# Nanobody substitutions against an antitoxin domain

The target is the antitoxin Xre/MbcA/ParS-like toxin-binding domain-containing protein from Pseudomonadota.

Target sequence: MTENFAVQYSKVLKRATQVLGSREAAERWMAAPALGLERRRPIDMLSNAEDLEVLETFLGRIEYGVYH

Starting nanobody (VHH) sequence, numbered sequentially along the chain: DVQLVESGGGLVQAGGSLRLSCAASGFLDDDDPLQWGRQAPGKGREWVSFINWRGNLTAYASSVKGRFTISRDNAKNTLYLQMNNLKPEDTALYYCAKLVILSTDTILISWGQGTQVTVSS

In silico complex, binder last:
Amino acid sequence: MTENFAVQYSKVLKRATQVLGSREAAERWMAAPALGLERRRPIDMLSNAEDLEVLETFLGRIEYGVYH
Amino acid sequence: DVQLVESGGGLVQAGGSLRLSCAASGFLDDDDPLQWGRQAPGKGREWVSFINWRGNLTAYASSVKGRFTISRDNAKNTLYLQMNNLKPEDTALYYCAKLVILSTDTILISWGQGTQVTVSS
Repeated sequence: MTENFAVQYSKVLKRATQVLGSREAAERWMAAPALGLERRRPIDMLSNAEDLEVLETFLGRIEYGVYH
Repeated sequence: DVQLVESGGGLVQAGGSLRLSCAASGFLDDDDPLQWGRQAPGKGREWVSFINWRGNLTAYASSVKGRFTISRDNAKNTLYLQMNNLKPEDTALYYCAKLVILSTDTILISWGQGTQVTVSS
């Protein structure tokens, strides 16, 4: 199961890169606490299904909204 | 072509500390993150910690958060794991790994051979 973190990191990184425009921007986003995530960092939300769903929803809203 | 060699393991009493090192020989790509994993006797491999190339993105398994610190020294091509307040359940073979992200769905993981950590109560 050590691959589970790596798989989730890769998936979220690629989605965030797509949404934010670069890998560097995606990594900065993953490292930074966000108000819309209760001041949690996205990188700390990769370990359970509930948090992953929150992240995917958050990225979807960014893709449609003003953060692009 | 990259070899990963772990060191710094040993026998320590509960509450003690150890610092693990992972030396990389060969070429490291600056886009490839590094991680620590462990495997306790009779159990599957467990992810422990992650660090990106720049060192500004780190993460930890909940079981070690607050006790373990990952770091890297890119000038020495070396990855570290500082382990404090060790518990018997931390007993495991600890290994470092390089992640190579090839495509959307494909990740290659290169593992070291591991260093044994044994925590006595």

All structures and binding outcomes described here are computed predictions, not measurements.

## 1. S103R

What happens when S103, in the binder's CDR3, becomes arginine?

Predicted binding is essentially unchanged, and the starting design remains the baseline. The serine only grazes target S10 and K14, and the arginine finds no lasting partner. Binder I101 gains contact with target S10, to no evident benefit.

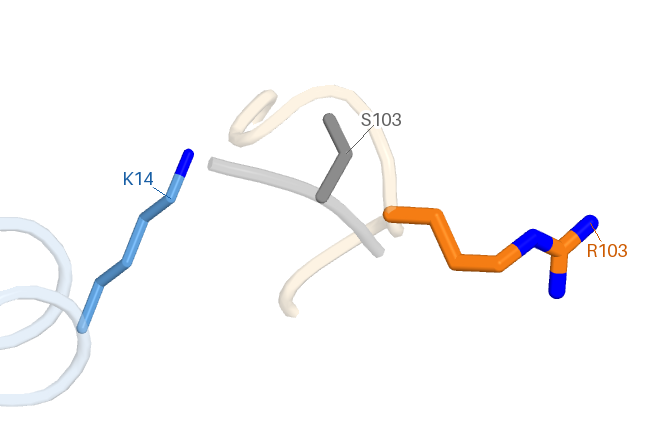
S103R beside target K14, with the old side chain in gray, the new one in orange and the target in blue. Only one of the repeated predictions is pictured each time, with dashes for its possible hydrogen bonds; some don't hold up in repeat predictions, and the text doesn't count them.

## 2. F50D

How does the binder fare with aspartate in place of F50 in CDR2?

Predicted affinity falls sharply, so F50 stays. Its ring rests against target F5 and Y9, whereas the variant cannot be placed reliably on the target. A short, charged side chain probably fails to fill this aromatic patch and is costly to bury there.

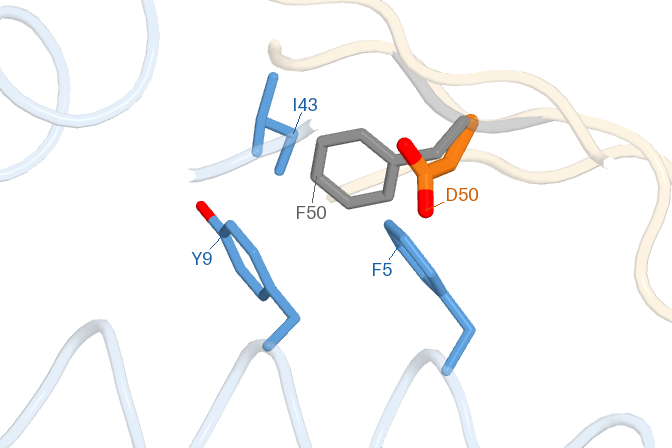
F50D laid onto the earlier design's pose, with target F5, Y9 and I43.

## 3. R54N

What follows from exchanging the binder's CDR2 residue R54 for asparagine?

Predicted affinity is lower, and the substitution is dropped. R54 makes only marginal contact with target E24, yet without it the binding position becomes uncertain. Attraction between the opposite charges may matter even without close packing.

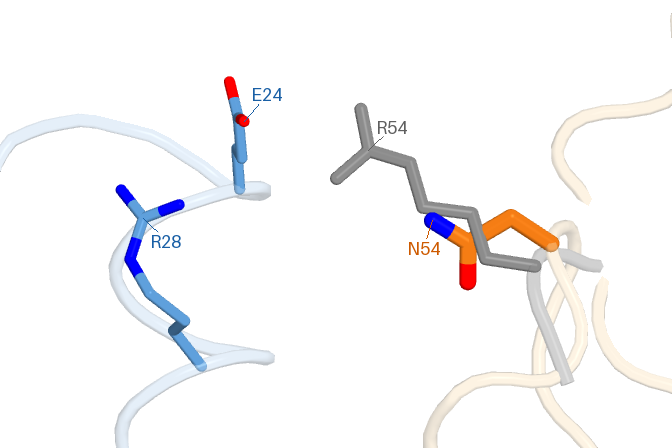
R54N near target E24 and R28.

## 4. A59N

What is the effect of asparagine at A59 in the binder's CDR2?

The predicted effect is strongly negative, and alanine is retained. Its methyl group sits against target F5 and I43, while the variant yields no dependable model of the complex. Asparagine is likely too large or too polar for this hydrophobic spot.

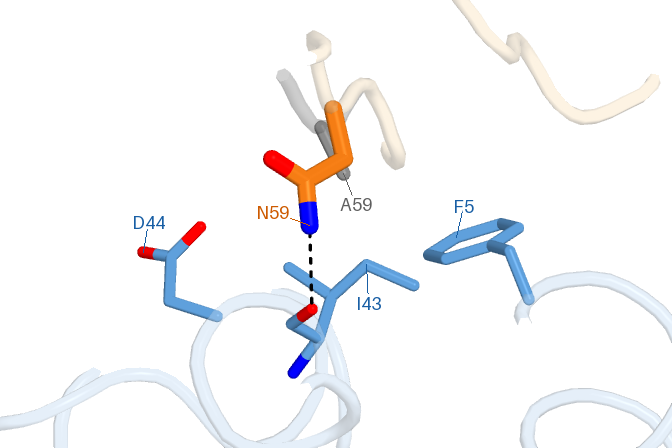
A59N with target F5, I43 and D44.

## 5. R54L

How does leucine compare with arginine at binder position 54?

Predicted binding is reduced, so R54 stays. As with asparagine, the light contact with target E24 gives way to an uncertain placement. A polar and a hydrophobic replacement both do worse, which suggests that the positive charge they lack is useful here.

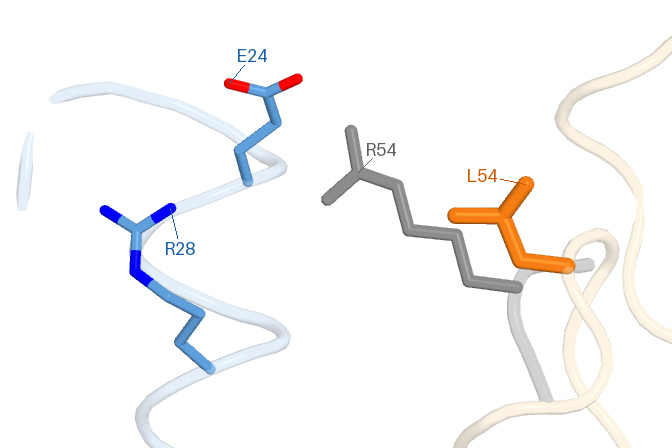
R54L near target E24 and R28.

## 6. N52P

What does proline do in place of N52 in the binder's CDR2?

Predicted affinity decreases greatly, and the baseline stands. N52 only brushes target E27, so that contact hardly explains why the variant has no reliable binding position. Proline restricts the backbone and removes its amide hydrogen, which may distort CDR2.

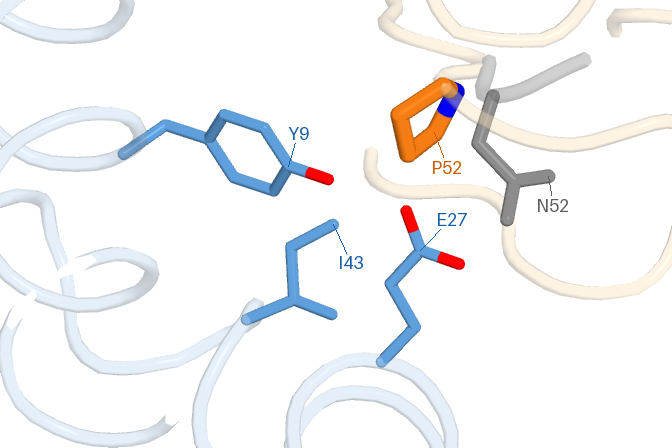
N52P among target Y9, E27 and I43.

## 7. P33G

What happens if P33, in the binder's CDR1, becomes glycine?

Predicted affinity rises sharply, and this variant becomes the baseline. The proline lies at the edge of target Y9 and R23, and the glycine has no consistent contact of its own. Next door, however, binder D32 forms a salt bridge with target R23, while binder D31 loses its backbone hydrogen bond and packing with that arginine. A more flexible loop plausibly lets the charges pair.

Elsewhere, binder Y95 gains a hydrogen bond to target T2, binder L99 meets target Y9, and binder I107 leaves target S10.

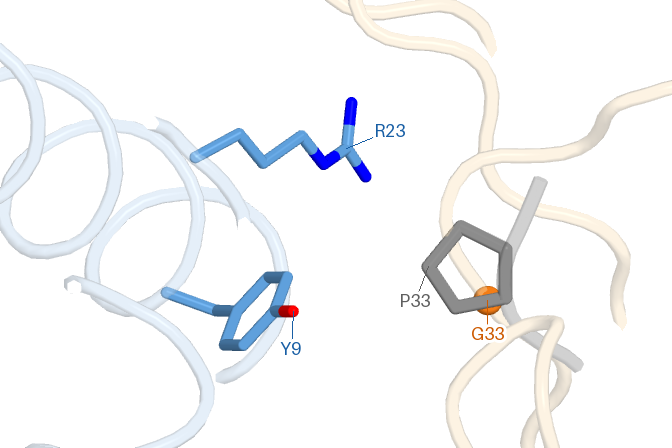
P33G with target Y9 and R23.

## 8. I107P

With G33 in place, how does the binder respond to proline at I107 in CDR3?

Predicted binding is improved, and I107P joins the baseline. The isoleucine lies against target A6 and V7, whereas the proline sits against target S10. Binder D32 and F50 gain packing with target L13 and I43, respectively, and binder N52 gains a hydrogen bond to target E27.

In exchange, binder W47 and L57 lose contact with target T2 and Y9, respectively, and binder K65 loses a salt bridge to target D44. Such scattered changes suggest that a stiffer CDR3 reseats the binder.

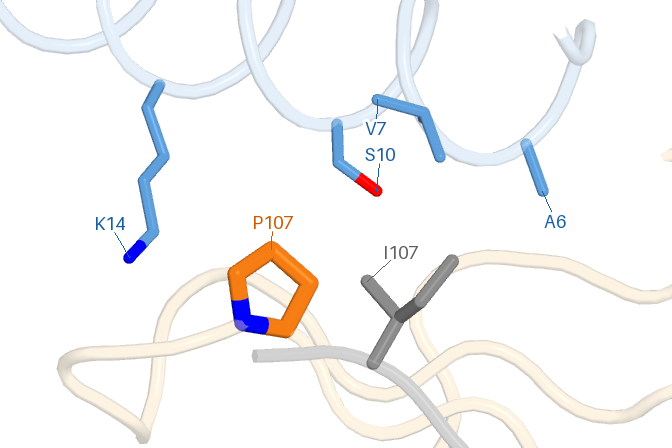
I107P alongside target A6, V7, S10 and K14.

## 9. W53Q

What comes of replacing W53 in the binder's CDR2 with glutamine?

Predicted affinity increases, and W53Q is carried forward. Both side chains merely skim target R23, so the contacts do not explain the gain. A smaller, polar residue may be better suited to this charged rim.

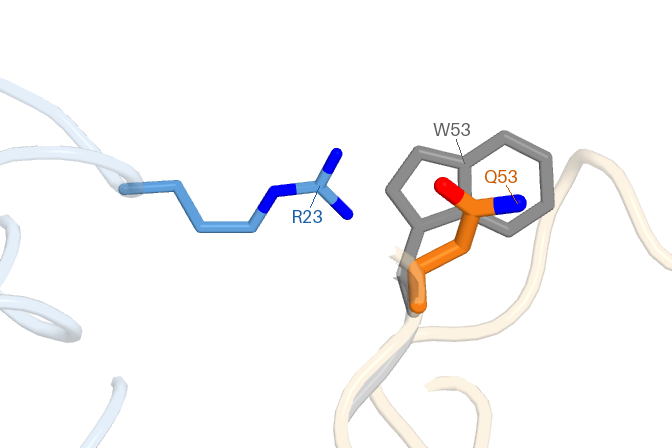
W53Q beside target R23.

## 10. T104Q

What changes when the binder's CDR3 residue T104 becomes glutamine?

Predicted affinity stays about level, and the baseline keeps T104. Either residue makes a backbone hydrogen bond to target K14, which probably explains why the side chain matters little in this exchange.

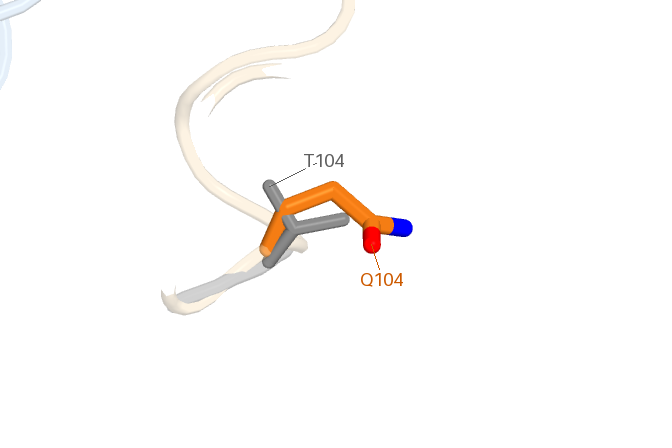
T104Q, with no target residue close enough to be drawn.

## 11. L57R

How does arginine perform in place of L57 in the binder's CDR2?

The predicted effect is negative, so L57 is kept. Leucine nestles among target E27, M30, A31 and I43, while arginine reaches only target R28 and A31. Binder N52 also loses packing with target E27, as does binder I101 with target Y9 and L13.

New contacts from binder L99, L102 and P107 to target Y9, K14 and A6, respectively, do not compensate. This largely nonpolar patch appears to prefer a compact hydrophobic residue.

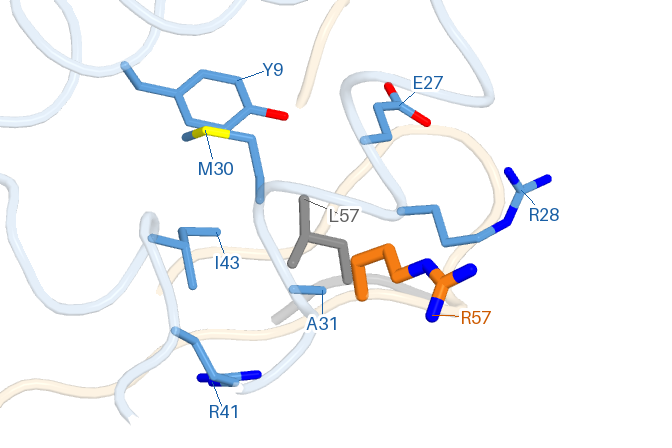
L57R among target Y9, E27, R28, M30, A31, R41 and I43.

## 12. D32G

What is the result of glycine at D32 in the binder's CDR1?

Predicted affinity is much lower, and D32 stays. The salt bridge to target R23 disappears, leaving a glycine in faint contact with target A6. Binder N52 loses its hold on target E27, and binder I101 leaves target Y9.

Binder D30 picks up a backbone hydrogen bond to target R23, and binder L99 and P107 meet target V7, but these fall short. The charge pair seems to anchor the binder's orientation.

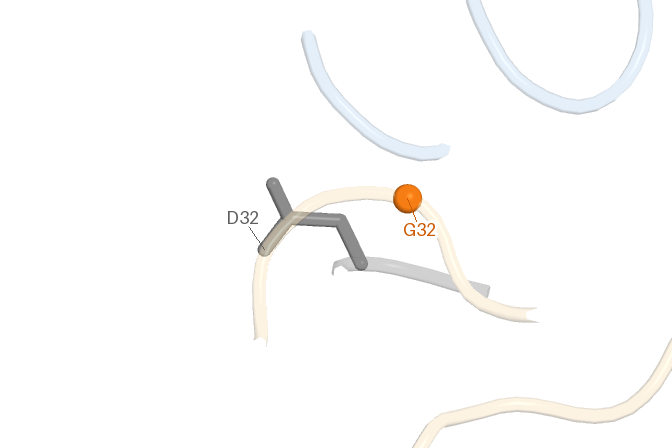
D32G, with the old binder laid onto the new pose and no target residue near enough to draw.

## 13. T58Q

What does glutamine do at T58 in the binder's CDR2?

The predicted effect is roughly neutral, and T58 remains. The backbone hydrogen bond to target R41 persists, and the longer side chain adds no contact.

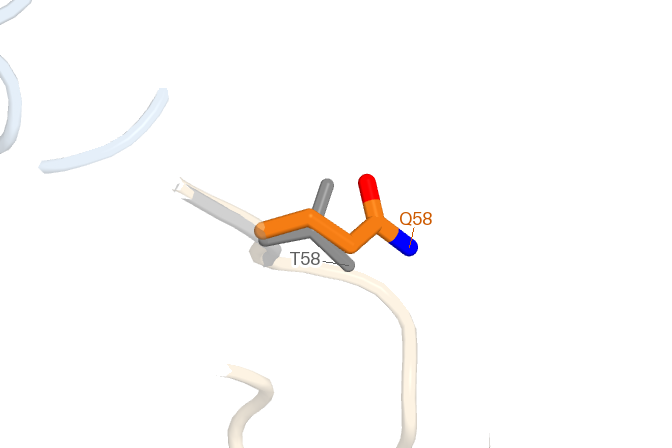
T58Q, with no target residue within drawing range.

## 14. L99D

How does the binder fare when L99 in CDR3 becomes aspartate?

Predicted binding is about the same, so the baseline keeps L99. Packing against target A6 dwindles to a light touch, and binder N52 and L57 lose their contacts with target E27. Meanwhile, binder D32 adds packing with target R23, and binder Q35 settles against target T2 and hydrogen-bonds to its backbone. These gains may offset the losses.

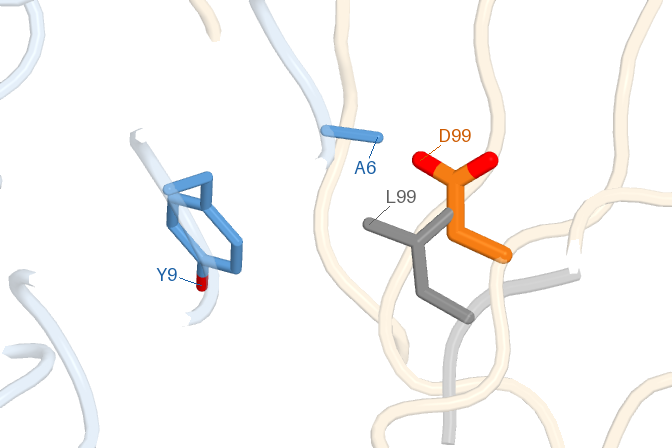
L99D with target A6 and Y9.

## 15. L102F

What happens with phenylalanine at L102 in the binder's CDR3?

Predicted affinity holds roughly steady, and L102 is retained. Both residues lie against target L13, K14, T17 and R23, so the ring reaches nothing new. Binder N52 and L57 again lose contact with target E27, with little apparent cost.

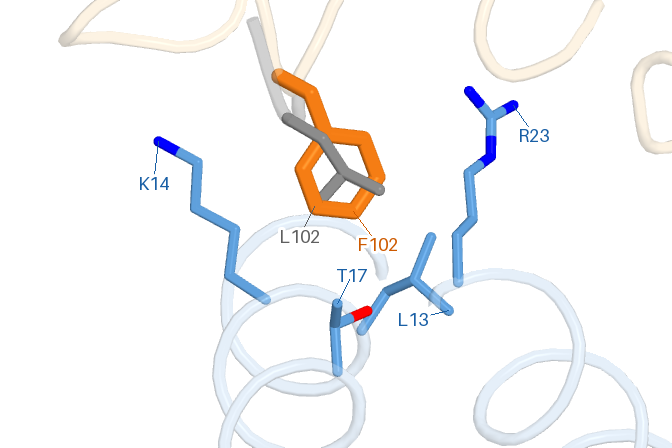
L102F among target L13, K14, T17 and R23.

## 16. T58E

What follows from placing glutamate at T58 in the binder's CDR2?

Predicted binding is effectively unchanged, and the baseline stands. The backbone hydrogen bond to target R41 survives, but the new negative charge forms no salt bridge with it. Binder W111 gains contact with target T2, while binder N52 loses its hydrogen bond to target E27. As with glutamine, this position appears to work through its backbone.

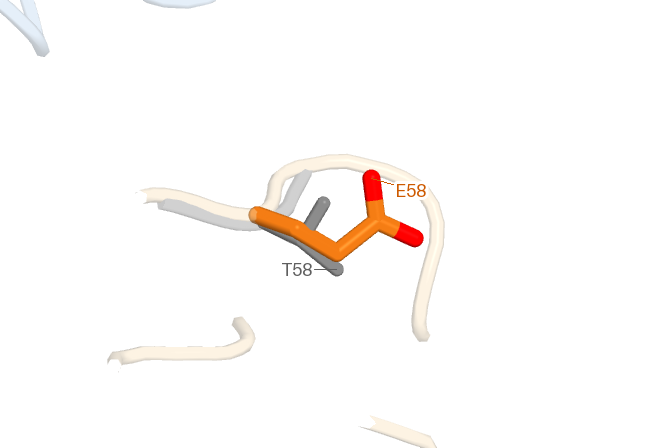
T58E, with no target residue near enough to show.

## The best design and what the target favors

The best design combines P33G+I107P+W53Q. Its predicted affinity is far higher than that of the starting design, and its interface is modelled with confidence.

Final sequence: DVQLVESGGGLVQAGGSLRLSCAASGFLDDDDGLQWGRQAPGKGREWVSFINQRGNLTAYASSVKGRFTISRDNAKNTLYLQMNNLKPEDTALYYCAKLVILSTDTPLISWGQGTQVTVSS

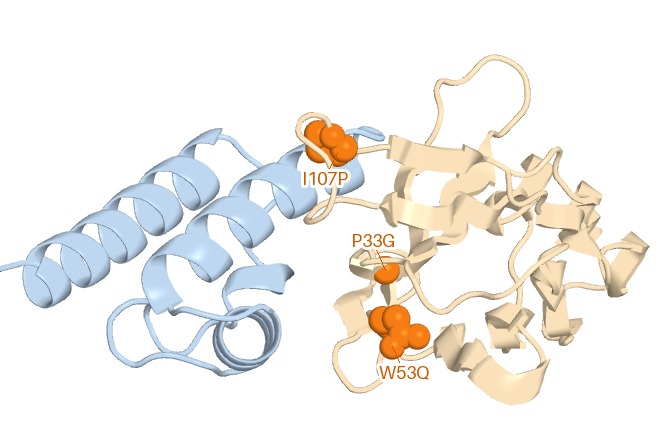
The whole final complex, with the target in pale blue, the binder in pale orange and the substitutions P33G+I107P+W53Q as orange spheres.

The predictions favor a hydrophobic CDR2 face against the target's helices: an aromatic F50 against target F5, Y9 and I43, a small A59 beside target I43, and an aliphatic L57 against target M30, A31 and I43. In CDR1, they favor an acidic D32 paired with target R23, next to a flexible G33. The binder also does better with proline than isoleucine at 107, with glutamine than tryptophan at 53, and with arginine kept at 54.

Binder I101 and L102 cover the target helix around L13 and K14, and position 102 accepts either leucine or phenylalanine. Binder positions 58 and 104 make backbone hydrogen bonds and tolerate the polar replacements tried, while position 99 tolerates aspartate.

The predictions disfavor aspartate at binder position 50, arginine at 57 and asparagine at 59, all of which put polar groups into hydrophobic contacts. They also argue against proline at 52 and against removing the charge at 32 or 54.